# Reading a nanobody interface with EACC1

The starting design is a 125-residue nanobody (VHH) that lies against a strand and a helix of EACC1, effector-associated constant component 1 from Streptomyces. Every structure and binding verdict here comes from computation, not experiment.

Target sequence: MMPYRLAIAAPDHAGSRSLQQLAEWLRGDEQVGDHAEVDLVAAPIEEGDMGSAFDAVQVVVDEGFQLANLLLAVATWRRTTPVKPGVVIERNGVRVTVDTDDPEKIAQIAEALSDAS

Starting nanobody: QVQLVESGGGSVQAGGSLRLSCAASGQTSSINVMGWFRQAPGKEREGVAALNVYLELKYYADSVKGRFTVSLDNAKNTVYLQMNSLKPEDTALYYCAADLERPIPTGRPGDYAYWGQGTQVTVSA

This is the structural model for those sequences.
């Protein structure tokens, strides 16, 4: 089991809503939703906060899961947004922002991240 | 071999902006990642921001997200750090770093083989 955290790169004034939409998108993607558990991660409560907010999507994948499928699903979701936000991916201290939709670059990024831990 | 030269450091009041530059020379076509680190007195060197020169893949420390932007020139020989909304805790010696083999830009100093001499940034309250 390999947990990934996904967040929206700043600046993003709609970040919590975007994370909710991303989580729903990933759950509906056959390559991701059938092979991973997707959960929203609540933001820490700060003085003055008035509602629930989320600061990440956690994706816990089965063994043998292809990271490229997660990144491709994220890229497809980004195309549905007017802003096309960068997505921060974090696992075991490796933390990077991906802001490309190019499938070839995504495959190279997925390979590099799979080798990094 | 690769040489890195930083510039653009200086003194600024809190809330101000600075832009750092790092010019690479030598075997620059072999550079895979470039980035910025900083070290304040009495602290360990820490990653600030870095990028892969070929992939659209970047690293930012949590403490600088939304305020700092790392970017690359068209020739891929110069990396910049645009620092906005500067705070006194950003005061440090800023180093440029590069690596020729690793594809992932990280905040870990041990992942980078080449280093510049540093440029001082001082942010007064």
């Amino acid at each position: 089991m390999m947990p990934y955290r996904l967040a929206i790169a700043a600046p993003d004034h709609a970040g919590s809503r975007s994370l909710q939409q991303l989580a729903e998108w990933l759950r509906g993607d056959e390559q991701v939703g059938d092979h991973a558990e997707v959960d929203l991660v609540a933001a820490p409560i700060e003085e003055g906060d008035m509602g629930s907010a989320f600061d990440a999507v956690q994706v816990v994948v089965d063994e043998g899961f292809q990271l490229a499928n997660l990144l491709l699903a994220v890229a497809t979701w980004r195309r549905t947004t007017p802003v096309k936000p960068g997505v921060v991916i974090e696992r075991n201290g490796v933390r990077v922002t991906v802001d490309t939709d190019d499938p070839e670059k995504i495959a190279q990024i997925a390979e590099a991240l799979s080798d990094a831990s | 071999q690769v040489q890195l030269v930083e510039s653009g450091g200086g003194s600024v009041q809190a809330g101000g902006s600075l832009r750092l530059s790092c010019a690479a020379s030598g075997q620059t076509s072999s550079i895979n990642v470039m980035g910025w680190f900083r070290q304040a007195p009495g602290k360990e060197r820490e990653g600030v921001a870095a990028l892969n020169v070929y992939l659209e893949l970047k690293y930012y420390a949590d403490s600088v997200k939304g305020r700092f932007t790392v970017s690359l020139d068209n020739a891929k020989n110069t990396v910049y750090l645009q620092m906005n909304s500067l705070k006194p805790e950003d005061t440090a010696l800023y180093y440029c770093a590069a690596d020729l083999e690793r594809p992932i830009p990280t905040g870990r100093p041990g992942d980078y083989a080449y280093w510049g001499q540093g440029t001082q940034v001082t942010v007064s309250a």

Numbering runs sequentially along each chain and follows no antibody scheme. In the nanobody's CDR2 loop, L55 and L57 lie against the target's V96, Q108 and I109, K58 hydrogen-bonds to the target's T97, and E56 forms a salt bridge with the target's K105. In CDR3, P103, I104 and P105 cover the target's V96, A112 and L113. Framework residue D62 pairs with the target's R95.

Each trial makes replacements in the parent sequence, the best design so far.

## Trial 1: L57I

Q: The binder's L57 rests on the target's V96 and I109. What happens to predicted binding with L57I?

A: It improves, and this becomes the parent sequence. I57 keeps the target's I109 and trades V96 for V98. Isoleucine is similarly greasy but branches nearer the backbone, which may fit better in this setting.

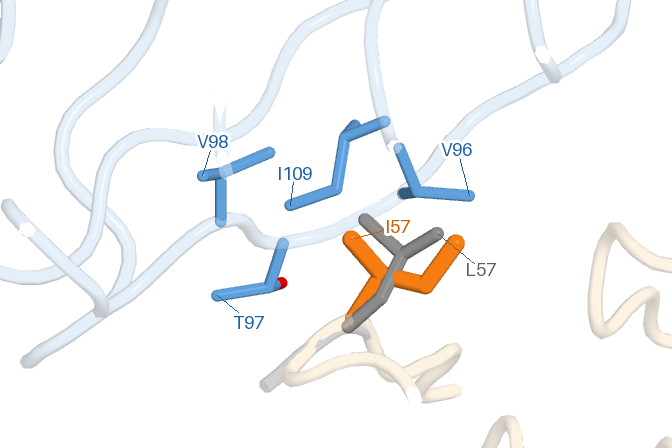
L57I beside the target's V96, T97, V98 and I109, with the old side chain gray, the new one orange and target residues blue. Here and below, any dashes link polar atoms that lie close in one sampled model; the description keeps to bonds found in a majority of the models.

## Trial 2: P103K, G107L, R108E

Q: In CDR3, P103 touches the target's A112, G107 has no stable contact, and R108 grazes the target's G93. Does a variant with P103K, G107L and R108E retain, exceed or fall short of the parent's predicted binding?

A: It falls far short, with no reliable bound structure. Replacing both a rigid proline and a flexible glycine could reshape the loop, though no single replacement can be blamed.

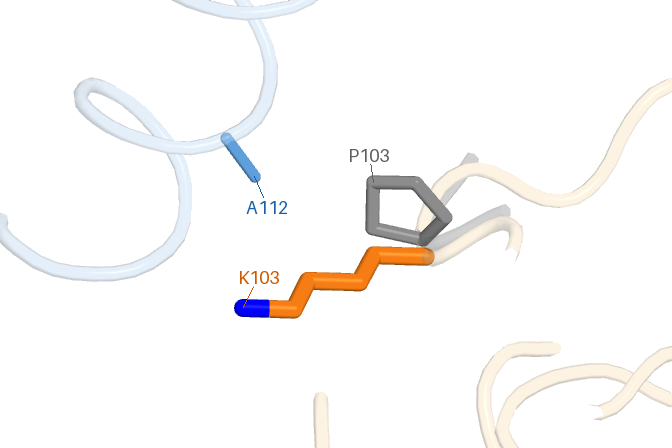
P103K near the target's A112, overlaid on the parent pose.

## Trial 3: L55G, I57L, I104Y

Q: The binder's L55 contacts the target's Q108 and I109, I57 its V98 and I109, and I104 its A112 and L113. Should the combination L55G, I57L and I104Y be avoided?

A: Yes, predicted binding drops sharply and the placement becomes uncertain. The starting design accommodates L57, so suspicion falls on glycine removing a packing side chain or tyrosine crowding the helix.

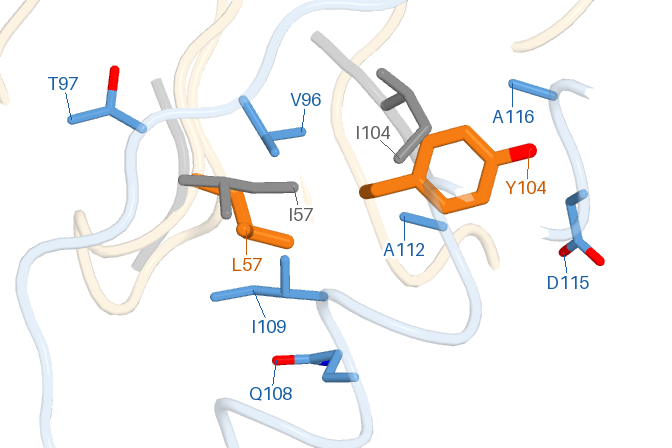
I104Y and I57L among the target's V96, T97, Q108, I109, A112, D115 and A116.

## Trial 4: Y54K, I57L, K58S

Q: In CDR2, Y54 has no lasting contact, I57 meets the target's V98 and I109, and K58 bonds backbone to backbone with the target's T97. Could you tell me whether Y54K, I57L and K58S improve affinity?

A: Yes, predicted affinity improves, and all three enter the parent sequence. L57 now reaches the target's V96, V98 and I109 together, while S58 keeps the backbone bond. K54 only brushes the target's K105, whose packing partner switches from the binder's E56 to L55. The loop may settle more snugly, so the better residue at 57 could depend on its neighbors.

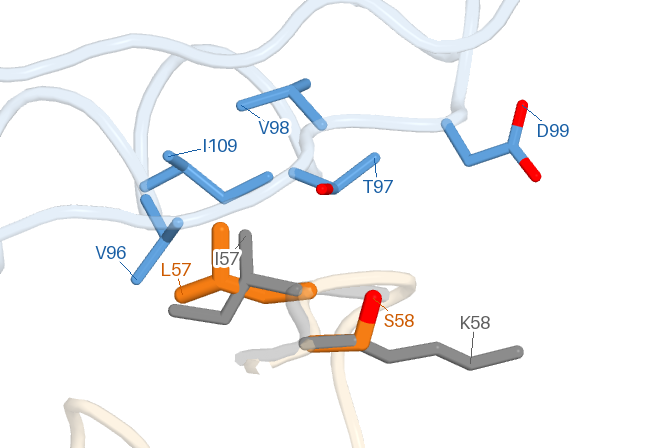
I57L and K58S beside the target's V96, T97, V98, D99 and I109.

## Trial 5: L57Y, Y59D, I104L

Q: The binder's L57 spans the target's V96, V98 and I109, Y59 grazes its R95, and I104 covers its A112 and L113. What do L57Y, Y59D and I104L do to predicted binding?

A: It deteriorates badly, and no convincing complex emerges. Tyrosine may be too bulky at 57, but the other replacements could also contribute.

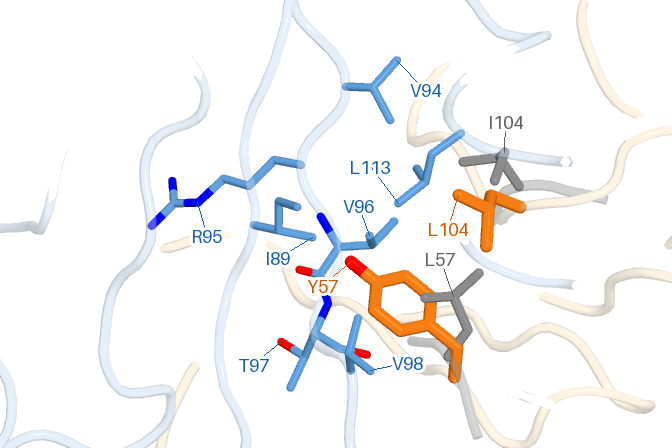
I104L and L57Y overlaid on the parent pose, near the target's I89, V94 through V98, and L113.

## Trial 6: S58W, Y59E

Q: The binder's S58 bonds to the backbone of the target's T97, and Y59 lightly touches its R95. With S58W and Y59E, is predicted binding retained, raised or lowered?

A: It is much lower, with no dependable pose. Tryptophan may disturb the strand pairing, or the tyrosine ring may support CDR2. Placing an acid near the target's arginine does not rescue this variant.

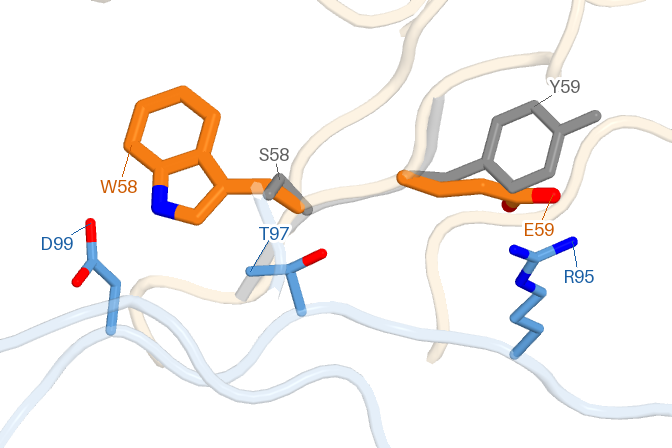
S58W and Y59E overlaid on the parent pose, beside the target's R95, T97 and D99.

## Trial 7: L55F, I104V

Q: The binder's L55 leans on the target's K105, Q108 and I109, and I104 on its A112 and L113. Should L55F with I104V be avoided?

A: Yes, predicted binding falls steeply and the pose is unresolved. Both side chains stay hydrophobic, but one grows and the other shrinks, suggesting that shape matters along this helix.

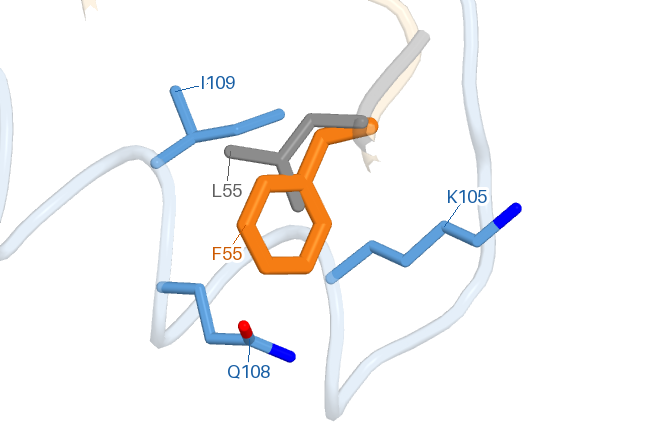
L55F overlaid on the parent pose, against the target's K105, Q108 and I109.

## Trial 8: E56Y, P105N

Q: The binder's E56 hydrogen-bonds to the target's D99 backbone and T100, and pairs with its K105. The binder's P105 sits on the target's V96. Do E56Y and P105N improve affinity?

A: No, predicted affinity drops greatly, with no trustworthy placement. Tyrosine cannot form the salt bridge, and asparagine is a polar substitute for a nonpolar ring. Either could explain the loss.

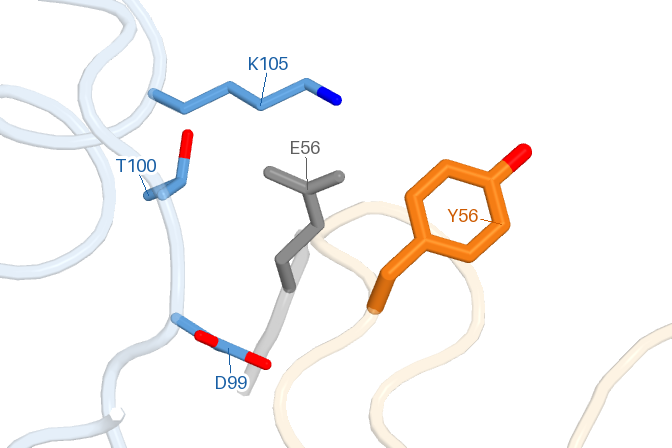
E56Y overlaid on the parent pose, near the target's D99, T100 and K105.

## Trial 9: I104P, R108T

Q: In CDR3, I104 contacts the target's A112 and L113, while R108 skims its G93. What happens when the binder carries I104P and R108T?

A: Predicted binding is far weaker, and the complex is poorly defined. Three consecutive prolines might distort the loop and shorten its reach, although R108T is not tested separately.

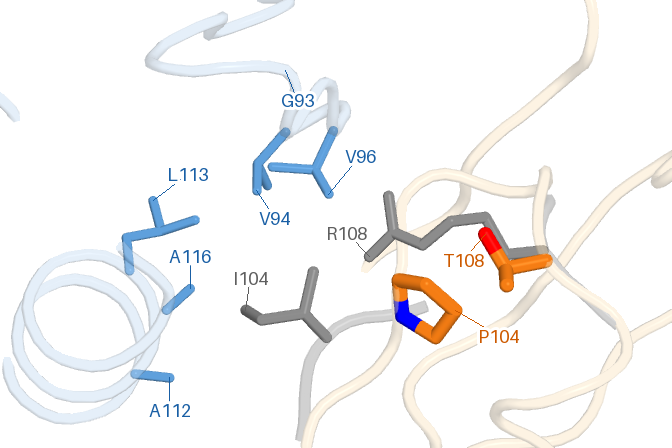
I104P and R108T overlaid on the parent pose, near the target's G93, V94, V96, A112, L113 and A116.

## Trial 10: E101G

Q: E101 in CDR3 has no consistent target contact. Does E101G retain, exceed or fall short of the parent's predicted binding?

A: It roughly retains it, and the parent sequence stays unchanged. G101 makes no stable contact either, so this side chain probably contributes little.

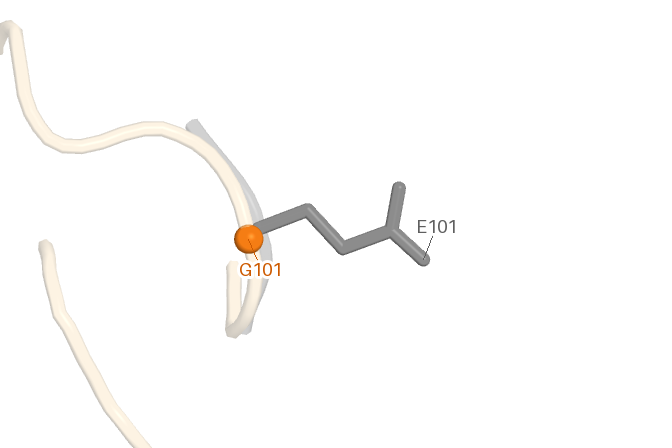
E101G, with no target residue close enough to draw.

## Trial 11: K54Y, L55V, E56K

Q: In CDR2, K54 brushes the target's K105, L55 lies on its K105, Q108 and I109, and E56 engages its D99, T100 and K105. Should K54Y, L55V and E56K together be avoided?

A: Yes, predicted binding drops heavily, leaving no credible pose. Earlier designs accommodate Y54, so likelier causes are the shorter valine and the charge reversal facing the target's K105.

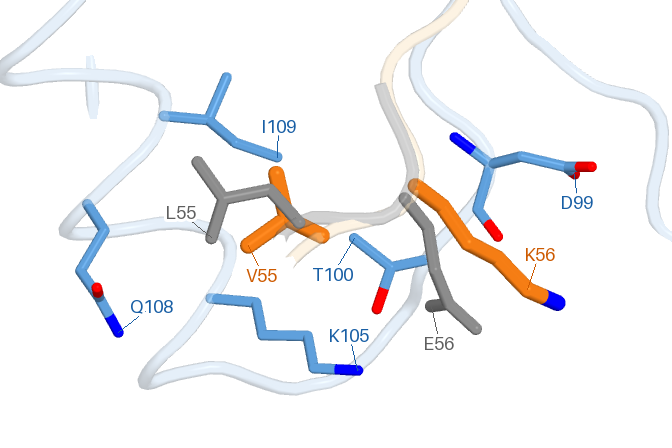
E56K and L55V overlaid on the parent pose, beside the target's D99, T100, K105, Q108 and I109.

## Trial 12: L57N, I104V

Q: The binder's L57 covers the target's V96, V98 and I109, and I104 its A112 and L113. Can you say whether L57N and I104V improve affinity?

A: They do not: predicted affinity is much lower and the placement uncertain. Asparagine would bring an amide to a greasy patch, while valine offers less packing surface.

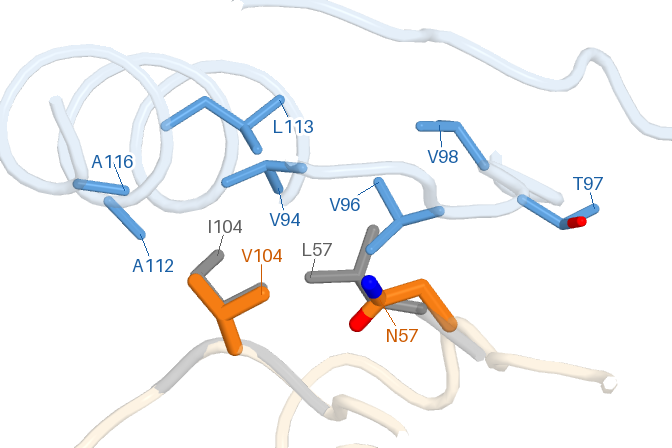
L57N and I104V overlaid on the parent pose, near the target's V94, V96, T97, V98, A112, L113 and A116.

## Trial 13: L57R

Q: The binder's L57 nestles against the target's V96, V98 and I109. What does L57R alone do?

A: Predicted binding deteriorates severely, with no reliable complex. This loss belongs to one position. A long, charged side chain probably finds neither room nor a partner among those nonpolar residues.

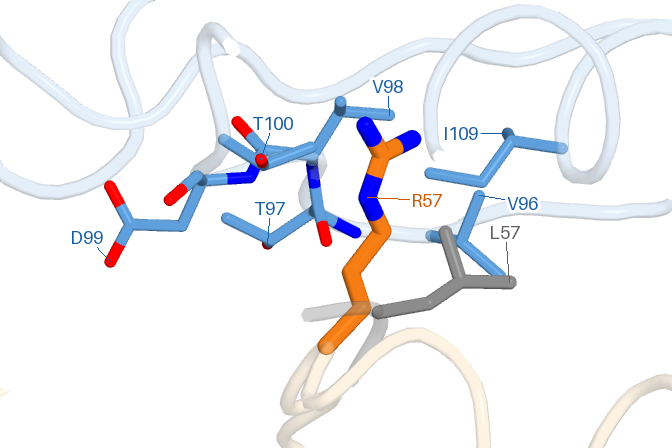
L57R overlaid on the parent pose, beside the target's V96 through T100 and I109.

## Trial 14: V33T, V53P

Q: Neither V33 in CDR1 nor V53 in CDR2 holds a steady target contact. Does the V33T, V53P variant retain, exceed or fall short of the parent's predicted binding?

A: It exceeds it and becomes the parent sequence. Neither new residue makes a lasting contact, but the binder's I104 now also reaches the target's V96. The replacements may adjust the loops indirectly, though the contacts do not establish how.

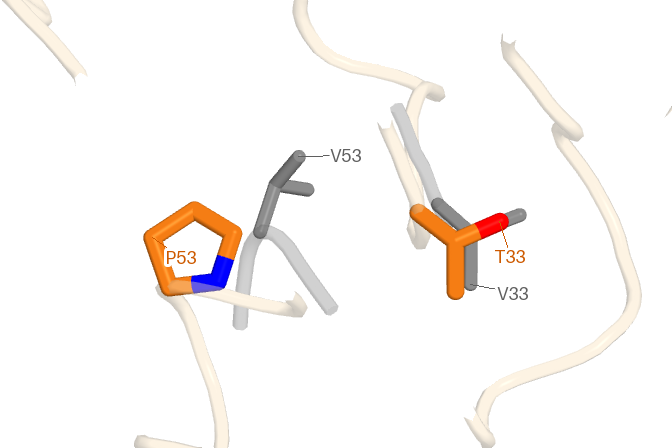
V33T and V53P, with no target residue near enough to show.

## Trial 15: K54W, L57D

Q: The binder's K54 grazes the target's K105, and L57 rests on its V96, V98 and I109. Should K54W with L57D be avoided?

A: Yes, predicted binding plunges and no convincing pose remains. Burying aspartate against nonpolar residues is probably costly, and tryptophan may add crowding.

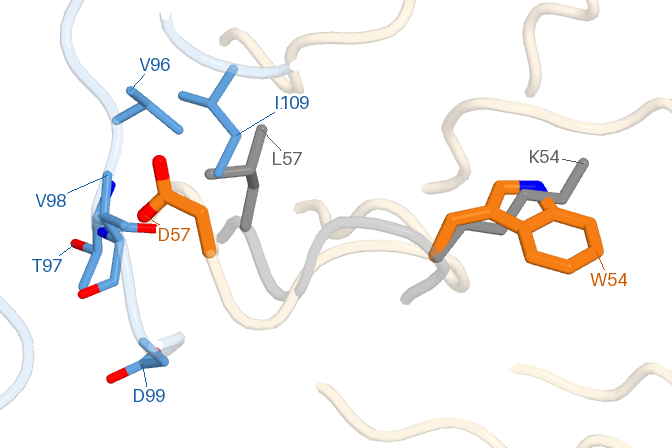
L57D and K54W overlaid on the parent pose, near the target's V96 through D99 and I109.

## What the predictions favor

The best design comes from trial 14. It carries V33T, V53P, Y54K and K58S, with leucine restored at 57. Its modelled interface is confident, and its predicted binding far exceeds that of the start.

Final nanobody: QVQLVESGGGSVQAGGSLRLSCAASGQTSSINTMGWFRQAPGKEREGVAALNPKLELSYYADSVKGRFTVSLDNAKNTVYLQMNSLKPEDTALYYCAADLERPIPTGRPGDYAYWGQGTQVTVSA

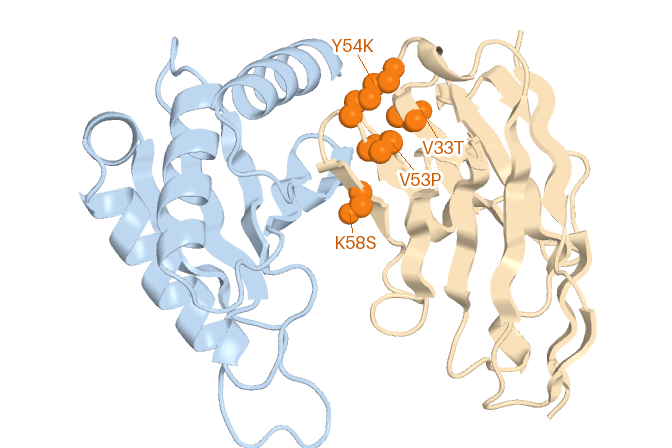
The final complex, with the target pale blue, the binder pale orange and side chains that differ from the start as orange spheres.

The predictions favor medium-sized aliphatic side chains on the nonpolar surface between the target's strand and helix. The binder's 57 takes leucine or isoleucine against V98 and I109, its L55 lies along the helix, and its P103, I104 and P105 cover the target's V96, A112 and L113.

Polar contacts line the edge. The binder's acidic E56 meets the target's T100 and K105, its small S58 and its Y60 hydrogen-bond along the target's strand at T97 and R95, and its D62 pairs with that R95.

The clearest thing to avoid is arginine at the binder's 57. Other polar or aromatic residues there, resizing 55 or 104, and removing the acid at 56 also look unfavorable, though that evidence comes only from combined replacements.